The target, a cation transporter from Bacillota (possibly just one domain of it): MIKKFRLEGLDCANCASKIENAIRKVEIIDSVTVDFMAAKLVIEAEESEIEEAIEISKGIIKKLEPEIVVKKR

The starting binder, a nanobody of 122 residues: QVQLVESGGGSAQPGGSLRLSCAVSGSFDSIFYAGWFRQAPGKQRELVARISSILGTTNYADSVKGRFTISRDNGWNTVYLQSNSLKPEDSAVYYCNVQVFDLRIGEPADYWGQGTQVTVSS

This is the structural model for those sequences.
Amino acid sequence: MIKKFRLEGLDCANCASKIENAIRKVEIIDSVTVDFMAAKLVIEAEESEIEEAIEISKGIIKKLEPEIVVKKR
Amino acid sequence: QVQLVESGGGSAQPGGSLRLSCAVSGSFDSIFYAGWFRQAPGKQRELVARISSILGTTNYADSVKGRFTISRDNGWNTVYLQSNSLKPEDSAVYYCNVQVFDLRIGEPADYWGQGTQVTVSS
Repeated sequence: MIKKFRLEGLDCANCASKIENAIRKVEIIDSVTVDFMAAKLVIEAEESEIEEAIEISKGIIKKLEPEIVVKKR
Repeated sequence: QVQLVESGGGSAQPGGSLRLSCAVSGSFDSIFYAGWFRQAPGKQRELVARISSILGTTNYADSVKGRFTISRDNGWNTVYLQSNSLKPEDSAVYYCNVQVFDLRIGEPADYWGQGTQVTVSS
């Protein structure tokens, strides 16, 4: 299952890469993309795990770049 | 660093029960998952049970559904595996695993215990 979000406040490519790499290390996440130019987060996980994957990803973003706001598309 | 110490392994008769415990200590920000894996000689390590911290979602291997229950205390200091209706094919080394946000490296990390042997007589 794939879920897409907008990252308001994402203003550097290195920040996008840092977030993407950290989220990719989460076991239940099958794939992740943070697109700096589109300010977009894409998460793929199993249907039974997707809600936990989203909440963990939001927590990582808050720890790494607290000014970023995660919005539903 | 995070340290995991398993206990509660040992020998059981078929149909018996064992309760495995995993003591979690160390420096970390938050736990994402805690789980139990097992590995029999010559086999790949396989997931037995996992519990998530935020939503409390549990996942079990098909081979243990209805027989094993994963749980934890309120503080996530200890993770348990209640193993009922044991079968000889449950014999393995059981490993506790957690995934945490590691404050020292600023990213998620997995930690493993050293394992505890479970032997179910045939």

The site spans helical target residues A22, K25, E51, E52, E55, I56, I60, K63 and L64, and loop residues V26, E27, I28, E46, S48 and E49. It mixes glutamates and lysines with hydrophobic side chains. Numbering is sequential along each chain and follows no antibody scheme.

All structures and binding outcomes here come from a model, and none has been measured. Each variant carries a mutation in the binder and is compared with the parent, the best design up to that point.

## F101L

Binder F101, in CDR3, rests against target I60 and K63. Can leucine do the same job?

F101L is a predicted loss, and the parent stays. The model cannot place this variant with confidence, so its contacts are unknown. The broad aromatic ring may cover I60 and the hydrocarbon stem of K63 in a way that leucine cannot.

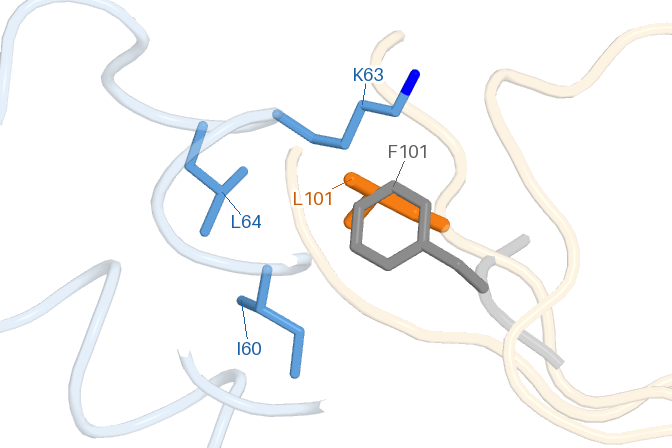
F101L beside target I60, K63 and L64, with the old side chain gray, the new one orange and target residues blue. In every panel, a dashed line is a polar contact in that particular model; a bond that most other predictions lack is treated as absent in the text.

## S52G

In CDR2, binder S52 packs against target E52 and hydrogen-bonds to it. What happens when S52G removes the side chain?

The predicted gain is large, and this variant becomes the parent. G52 only grazes the glutamate, but the backbones of binder S53 and T57 now hydrogen-bond to it, and binder R50 reaches target I28. Glycine probably gives the loop the room or flexibility to close around E52, offering its backbone in place of the serine hydroxyl.

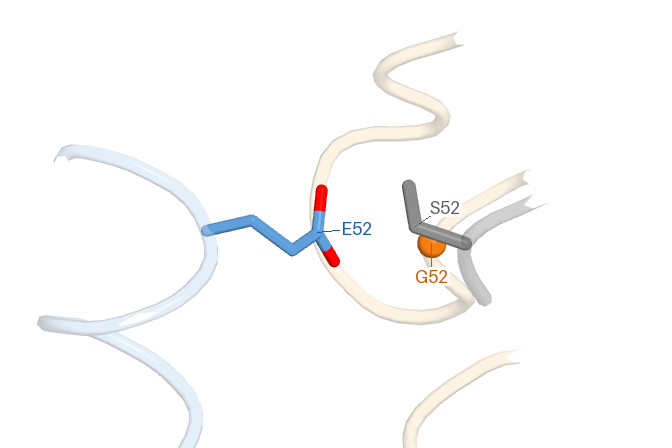
S52G beside target E52.

## F32K

Binder F32, in CDR1, lies on target I56 and I60. How does F32K fare on a target so rich in glutamate?

It scores far below the parent and is dropped, with no reliable pose to inspect. The immediate neighbours likely matter more than overall charge: isoleucines offer nothing to compensate a lysine's charge for the water it loses.

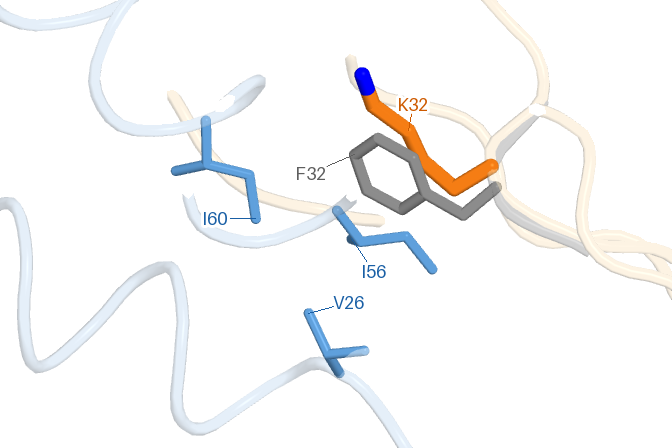
F32K with target V26, I56 and I60.

## Y33T

In the parent, binder Y33 of CDR1 hydrogen-bonds to the backbone of target E27 and packs against I28 and I56. What does the much smaller threonine do here?

Y33T is more likely to bind, by the model, and is carried forward. T33 merely brushes those target residues. Elsewhere, binder G56 adds a backbone hydrogen bond to target E52, binder R50 packs on target E27, and binder D29 meets target K63. Removing the bulky ring may let the surrounding loops settle closer.

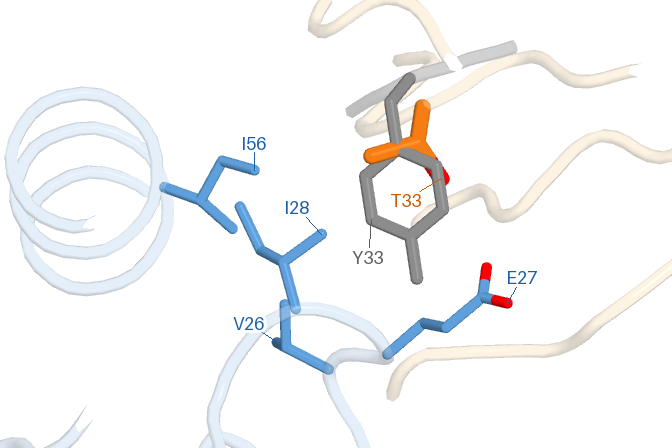
Y33T with target V26, E27, I28 and I56.

## G52K

Binder G52 makes only glancing contact with target E52. Does a lysine, opposite in charge to that glutamate, suit the position?

G52K brings a large predicted loss, so glycine stays. No trustworthy pose emerges. Since glycine also outscores serine, space or backbone freedom seems to be what this position needs, and a long side chain may keep CDR2 from wrapping the glutamate.

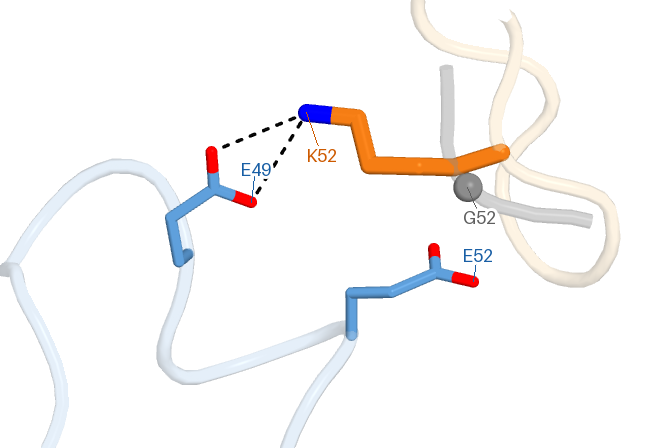
G52K near target E49 and E52.

## P108L

Binder P108, in CDR3, sits against target A22 and K25. What follows when P108L exchanges its rigid ring for a branched hydrophobic chain?

The variant scores below the parent and is set aside. L108 touches target K25, V26 and I60 but leaves A22. Binder E107 loses its packing on A22 and K25, and binder S53 its backbone hydrogen bond to target E52. New contacts by binder F32 and Q99 do not compensate. Proline may hold CDR3 in a shape that fits this helix.

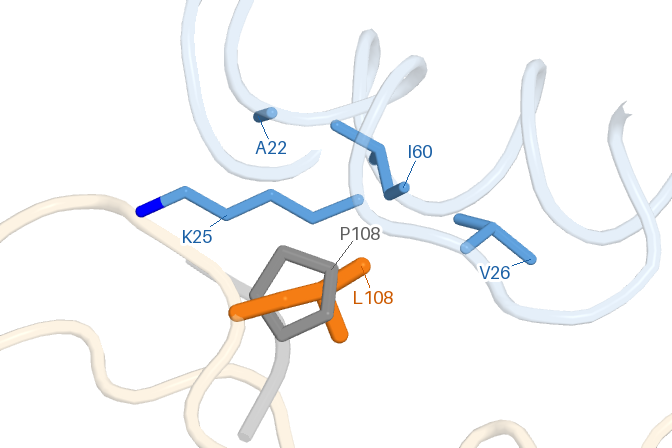
P108L with target A22, K25, V26 and I60.

## F32L

Binder F32 still contacts target I56 and I60. How does leucine, smaller but also nonpolar, compare?

The model predicts a gain, and F32L joins the parent. L32 keeps only the contact with I56. Binder Q99 now packs on target E27, while binder R50 stops doing so and binder D29 comes away from target K63. These shifts do not clearly explain the gain. Taken with F32K, it suggests that the position needs hydrophobic character but not an aromatic ring.

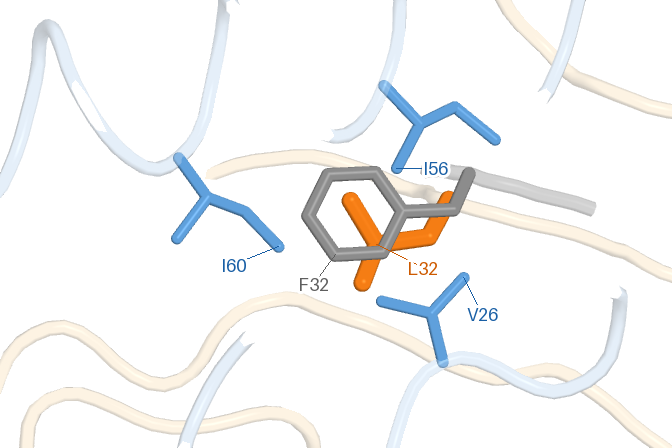
F32L with target V26, I56 and I60.

## S53A

Binder S53, in CDR2, hydrogen-bonds to target E52 through its backbone. Does it matter if S53A takes away the hydroxyl?

The prediction is about level, and the parent is kept. A53 just skims E52, without the hydrogen bond, while binder T33 gains packing on target E27. Neither the hydroxyl nor this particular bond appears essential, perhaps because the rest of the loop still holds the glutamate.

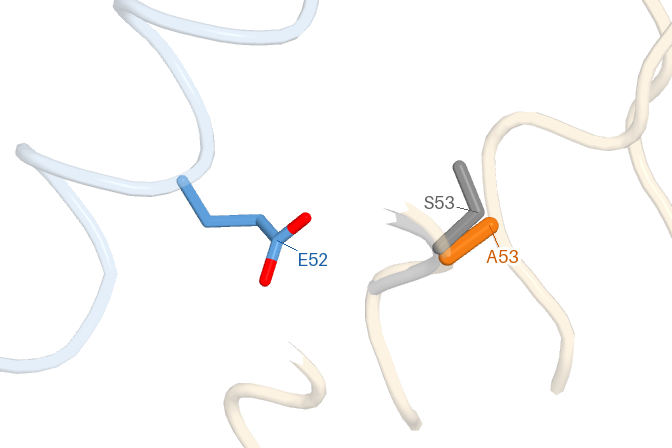
S53A beside target E52.

## L55F

Binder L55, in CDR2, lies across target E51, E52 and E55, and its backbone hydrogen-bonds to E52. What difference does an aromatic ring make?

L55F scores about the same as the parent and is not adopted. F55 reproduces the leucine's contacts, with small rearrangements elsewhere around target V26 and E27. Either side chain can apparently cover the hydrocarbon portions of these glutamates.

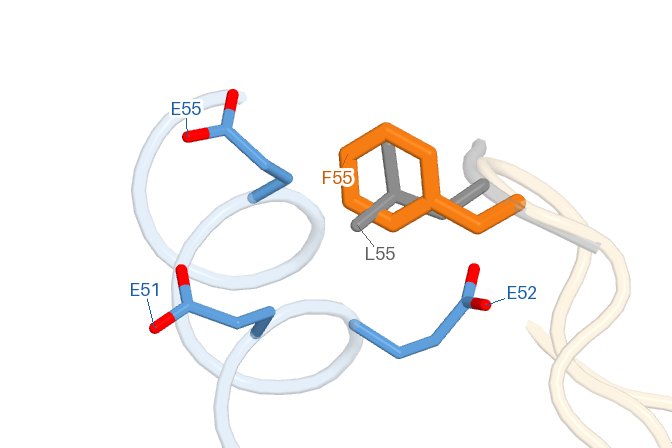
L55F with target E51, E52 and E55.

## S30N

Binder S30, in CDR1, is only just within reach of target K63. What comes of the longer polar side chain in S30N?

There is no clear predicted gain or loss, so serine remains. N30 does pack on K63, and binder T33 on target E27, but binder P108 loses target V26. Extra contact with a flexible lysine is probably worth little here.

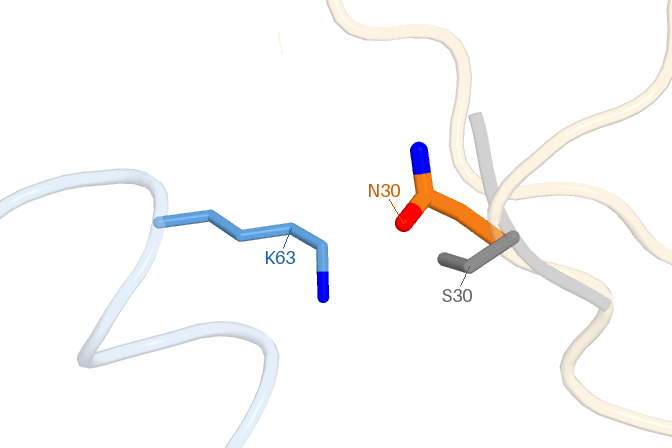
S30N beside target K63.

## P108Q

In the current parent, binder P108 contacts target A22, K25 and V26. How does glutamine, which can form hydrogen bonds, perform in its place?

P108Q is much less likely to bind, by the model, and is discarded. Q108 hydrogen-bonds to the backbone of K25 and packs on that residue, but gives up A22 and V26. Binder E107 again loses its packing on A22 and K25, and binder N59 its packing on target E49. Both replacements may loosen the loop, with glutamine also sacrificing nonpolar contact that leucine partly preserves.

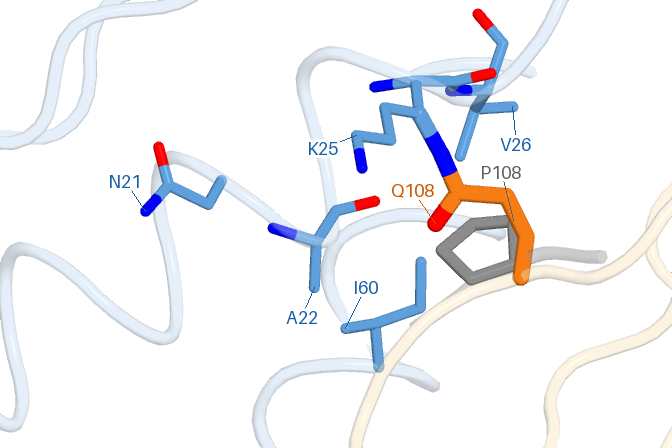
P108Q with target N21, A22, K25, V26 and I60.

## R50H

Binder R50, in CDR2, forms salt bridges with target E27 and E49 and packs against I28. Can histidine stand in for it?

R50H gives a predicted loss, and arginine is retained. H50 still touches I28, and it packs on and hydrogen-bonds to E49, but the salt bridges are gone. Binder P108 also slips off target V26. Shorter and mostly uncharged at neutral pH, histidine is probably unable to span and neutralize these glutamates.

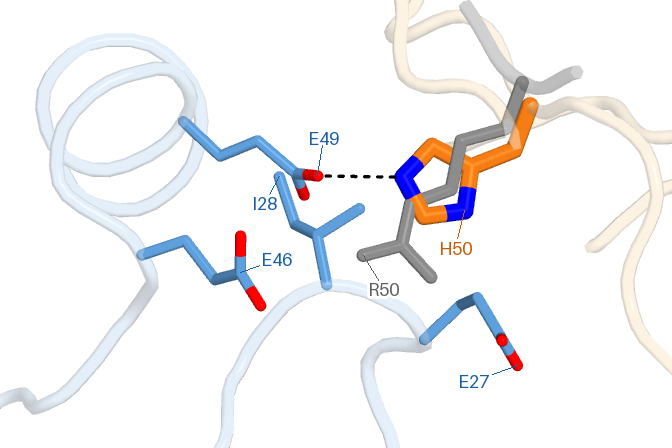
R50H with target E27, I28, E46 and E49.

## I31L

Binder I31, in CDR1, has no consistent contact with the target. Does moving its branch point with I31L have any effect?

The variant roughly ties with the parent, which stays. L31 is likewise out of contact, although binder T33 picks up target E27. A conservative exchange off the interface presumably leaves the loop much as it was.

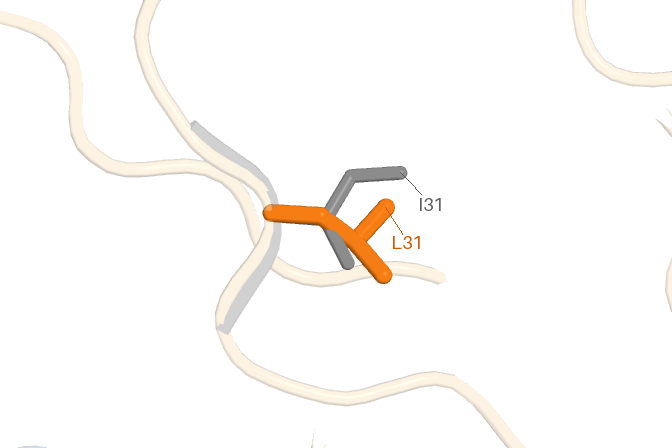
I31L, with no target residue close enough to be drawn.

## I105R

Binder I105 belongs to CDR3 but makes no lasting contact with the target. What does the positive charge of I105R contribute?

The model sees essentially no change, and the mutation is left out. R105 finds no steady partner either. Compared with R50, this suggests that an arginine helps only where it can reach an acidic group.

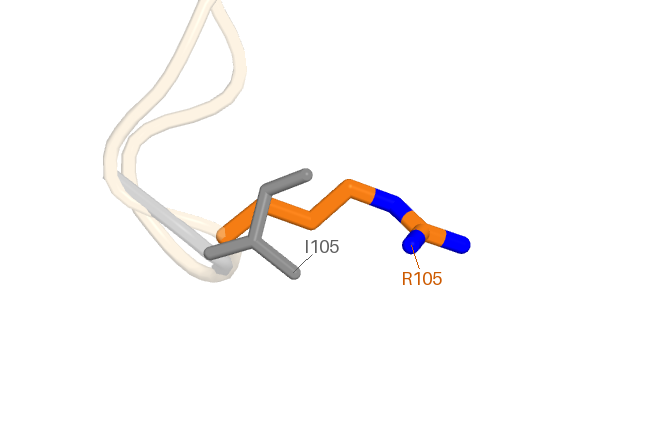
I105R, with no target residue near enough to be shown.

## L103F

Binder L103, in CDR3, lightly touches target K63. How does the larger side chain of L103F affect the design?

Predicted binding holds steady, and the parent is unchanged. F103 packs on K63 and binder T33 on target E27, while binder P108 loses target V26. As with S30N, more contact with this lysine seems to bring no net benefit.

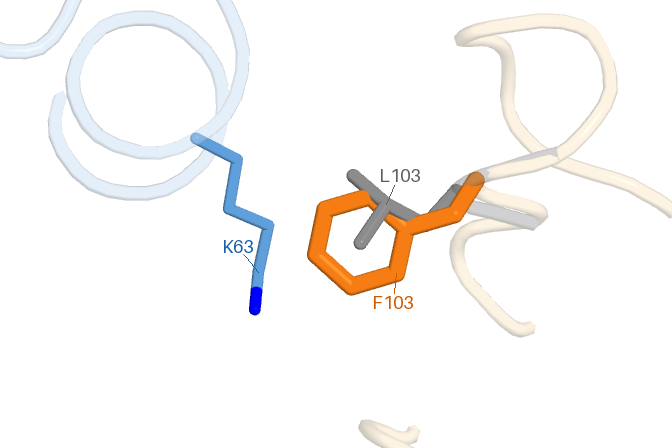
L103F beside target K63.

## G106D

Binder G106, in CDR3, grazes target A22 and L64. What happens when G106D gives it an acidic side chain?

The result is a computed draw, so the mutation is not kept. D106 packs on L64 but forms no salt bridge. Unlike binder position 52, this glycine site appears to have room for a charged side chain.

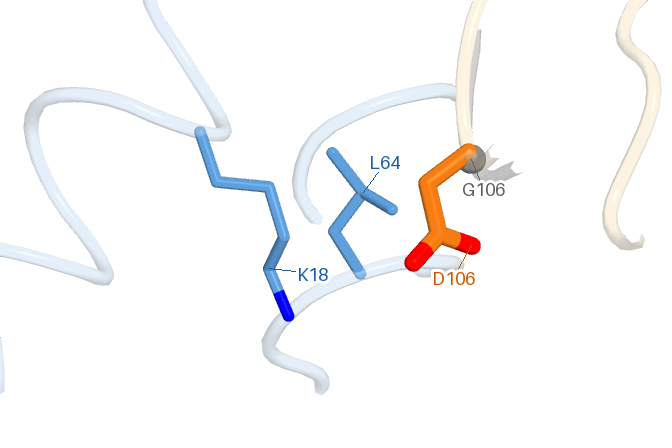
G106D with target K18 and L64.

## E107I

Binder E107, in CDR3, packs on target A22 and K25 and forms a salt bridge with the lysine. How does the nonpolar E107I compare?

It scores on a par with the parent and is not taken forward. I107 keeps A22 and loses K25, while binder L103 gains target L64 and binder R50 packs on target E27. The salt bridge may be worth little, or the new packing may offset its loss. This also suggests that disturbed E107 contacts alone do not explain the losses at position 108.

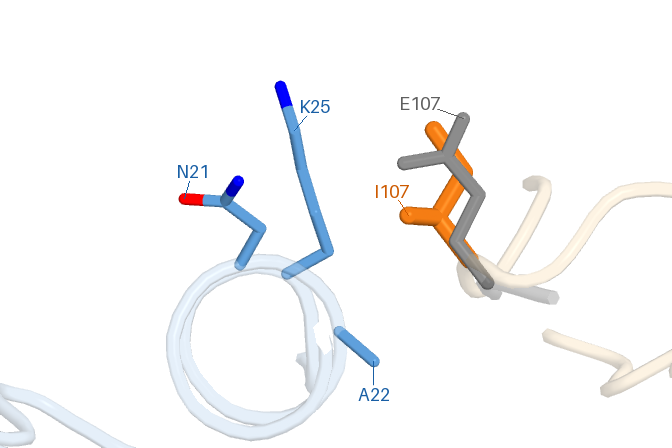
E107I with target N21, A22 and K25.

## L55A

Binder L55 covers target E51, E52 and E55, with a backbone hydrogen bond to E52. What is the effect of trimming it to alanine?

L55A falls below the parent in the prediction, and leucine stays. A55 keeps the hydrogen bond and packing at E52 but no longer reaches E51 or E55. A new contact between binder D29 and target K63 does not make up for that. Given that phenylalanine is tolerated, the position likely needs enough bulk to lie across the helix.

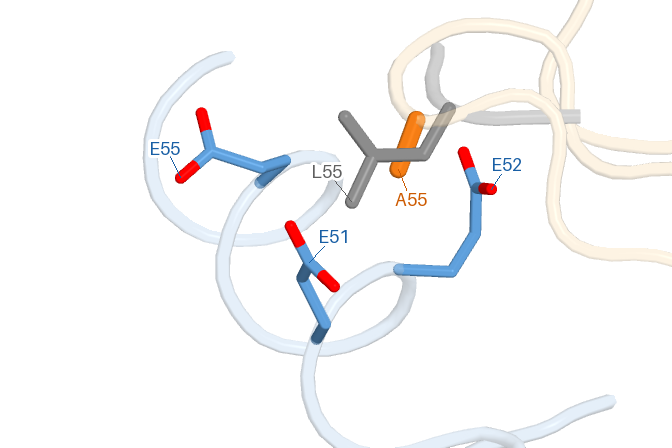
L55A with target E51, E52 and E55.

## The resulting design

The best design overall is F32L+Y33T+S52G: QVQLVESGGGSAQPGGSLRLSCAVSGSFDSILTAGWFRQAPGKQRELVARIGSILGTTNYADSVKGRFTISRDNGWNTVYLQSNSLKPEDSAVYYCNVQVFDLRIGEPADYWGQGTQVTVSS

It scores far above the starting nanobody, and the model is confident of its interface.

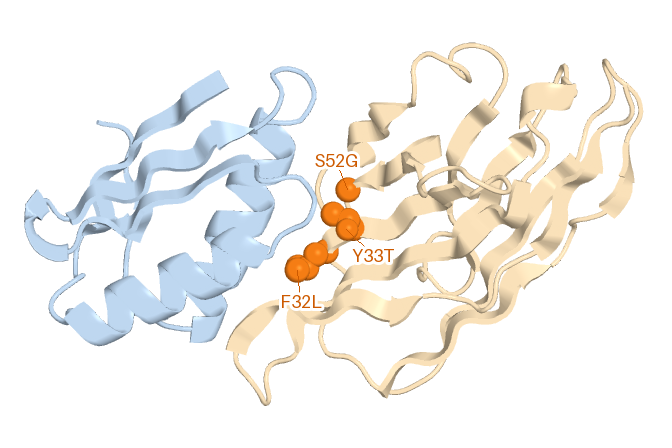
The final complex, with the target pale blue, the binder pale orange and side chains that differ from the start as orange spheres.

## What this target wants

The predictions favor a CDR2 that wraps target E52 in backbone hydrogen bonds, supplied here by binder residues 53 to 57. Glycine suits binder position 52, and a large hydrophobic residue, leucine or phenylalanine, suits 55. Arginine at binder position 50 pairs with target E27 and E49.

On the nonpolar part of the site, the model prefers leucine at binder position 32 against target I56, the small threonine at 33, phenylalanine at 101 against target I60, K63 and L64, and proline at 108 against target A22, K25 and V26. Binder Q99 also hydrogen-bonds to the target backbone at K25 and E27, though no variant tests it. Binder positions 30, 31, 53, 103 and 105 to 107 each tolerate the substitution tried, without a predicted gain.

The predictions argue against lysine at binder position 32 or 52, against shrinking L55 or F101, and against replacing R50 or P108. Extra contacts and opposite charges are not enough in themselves: every predicted gain here comes from a smaller side chain, probably because it lets the loops fit the target better.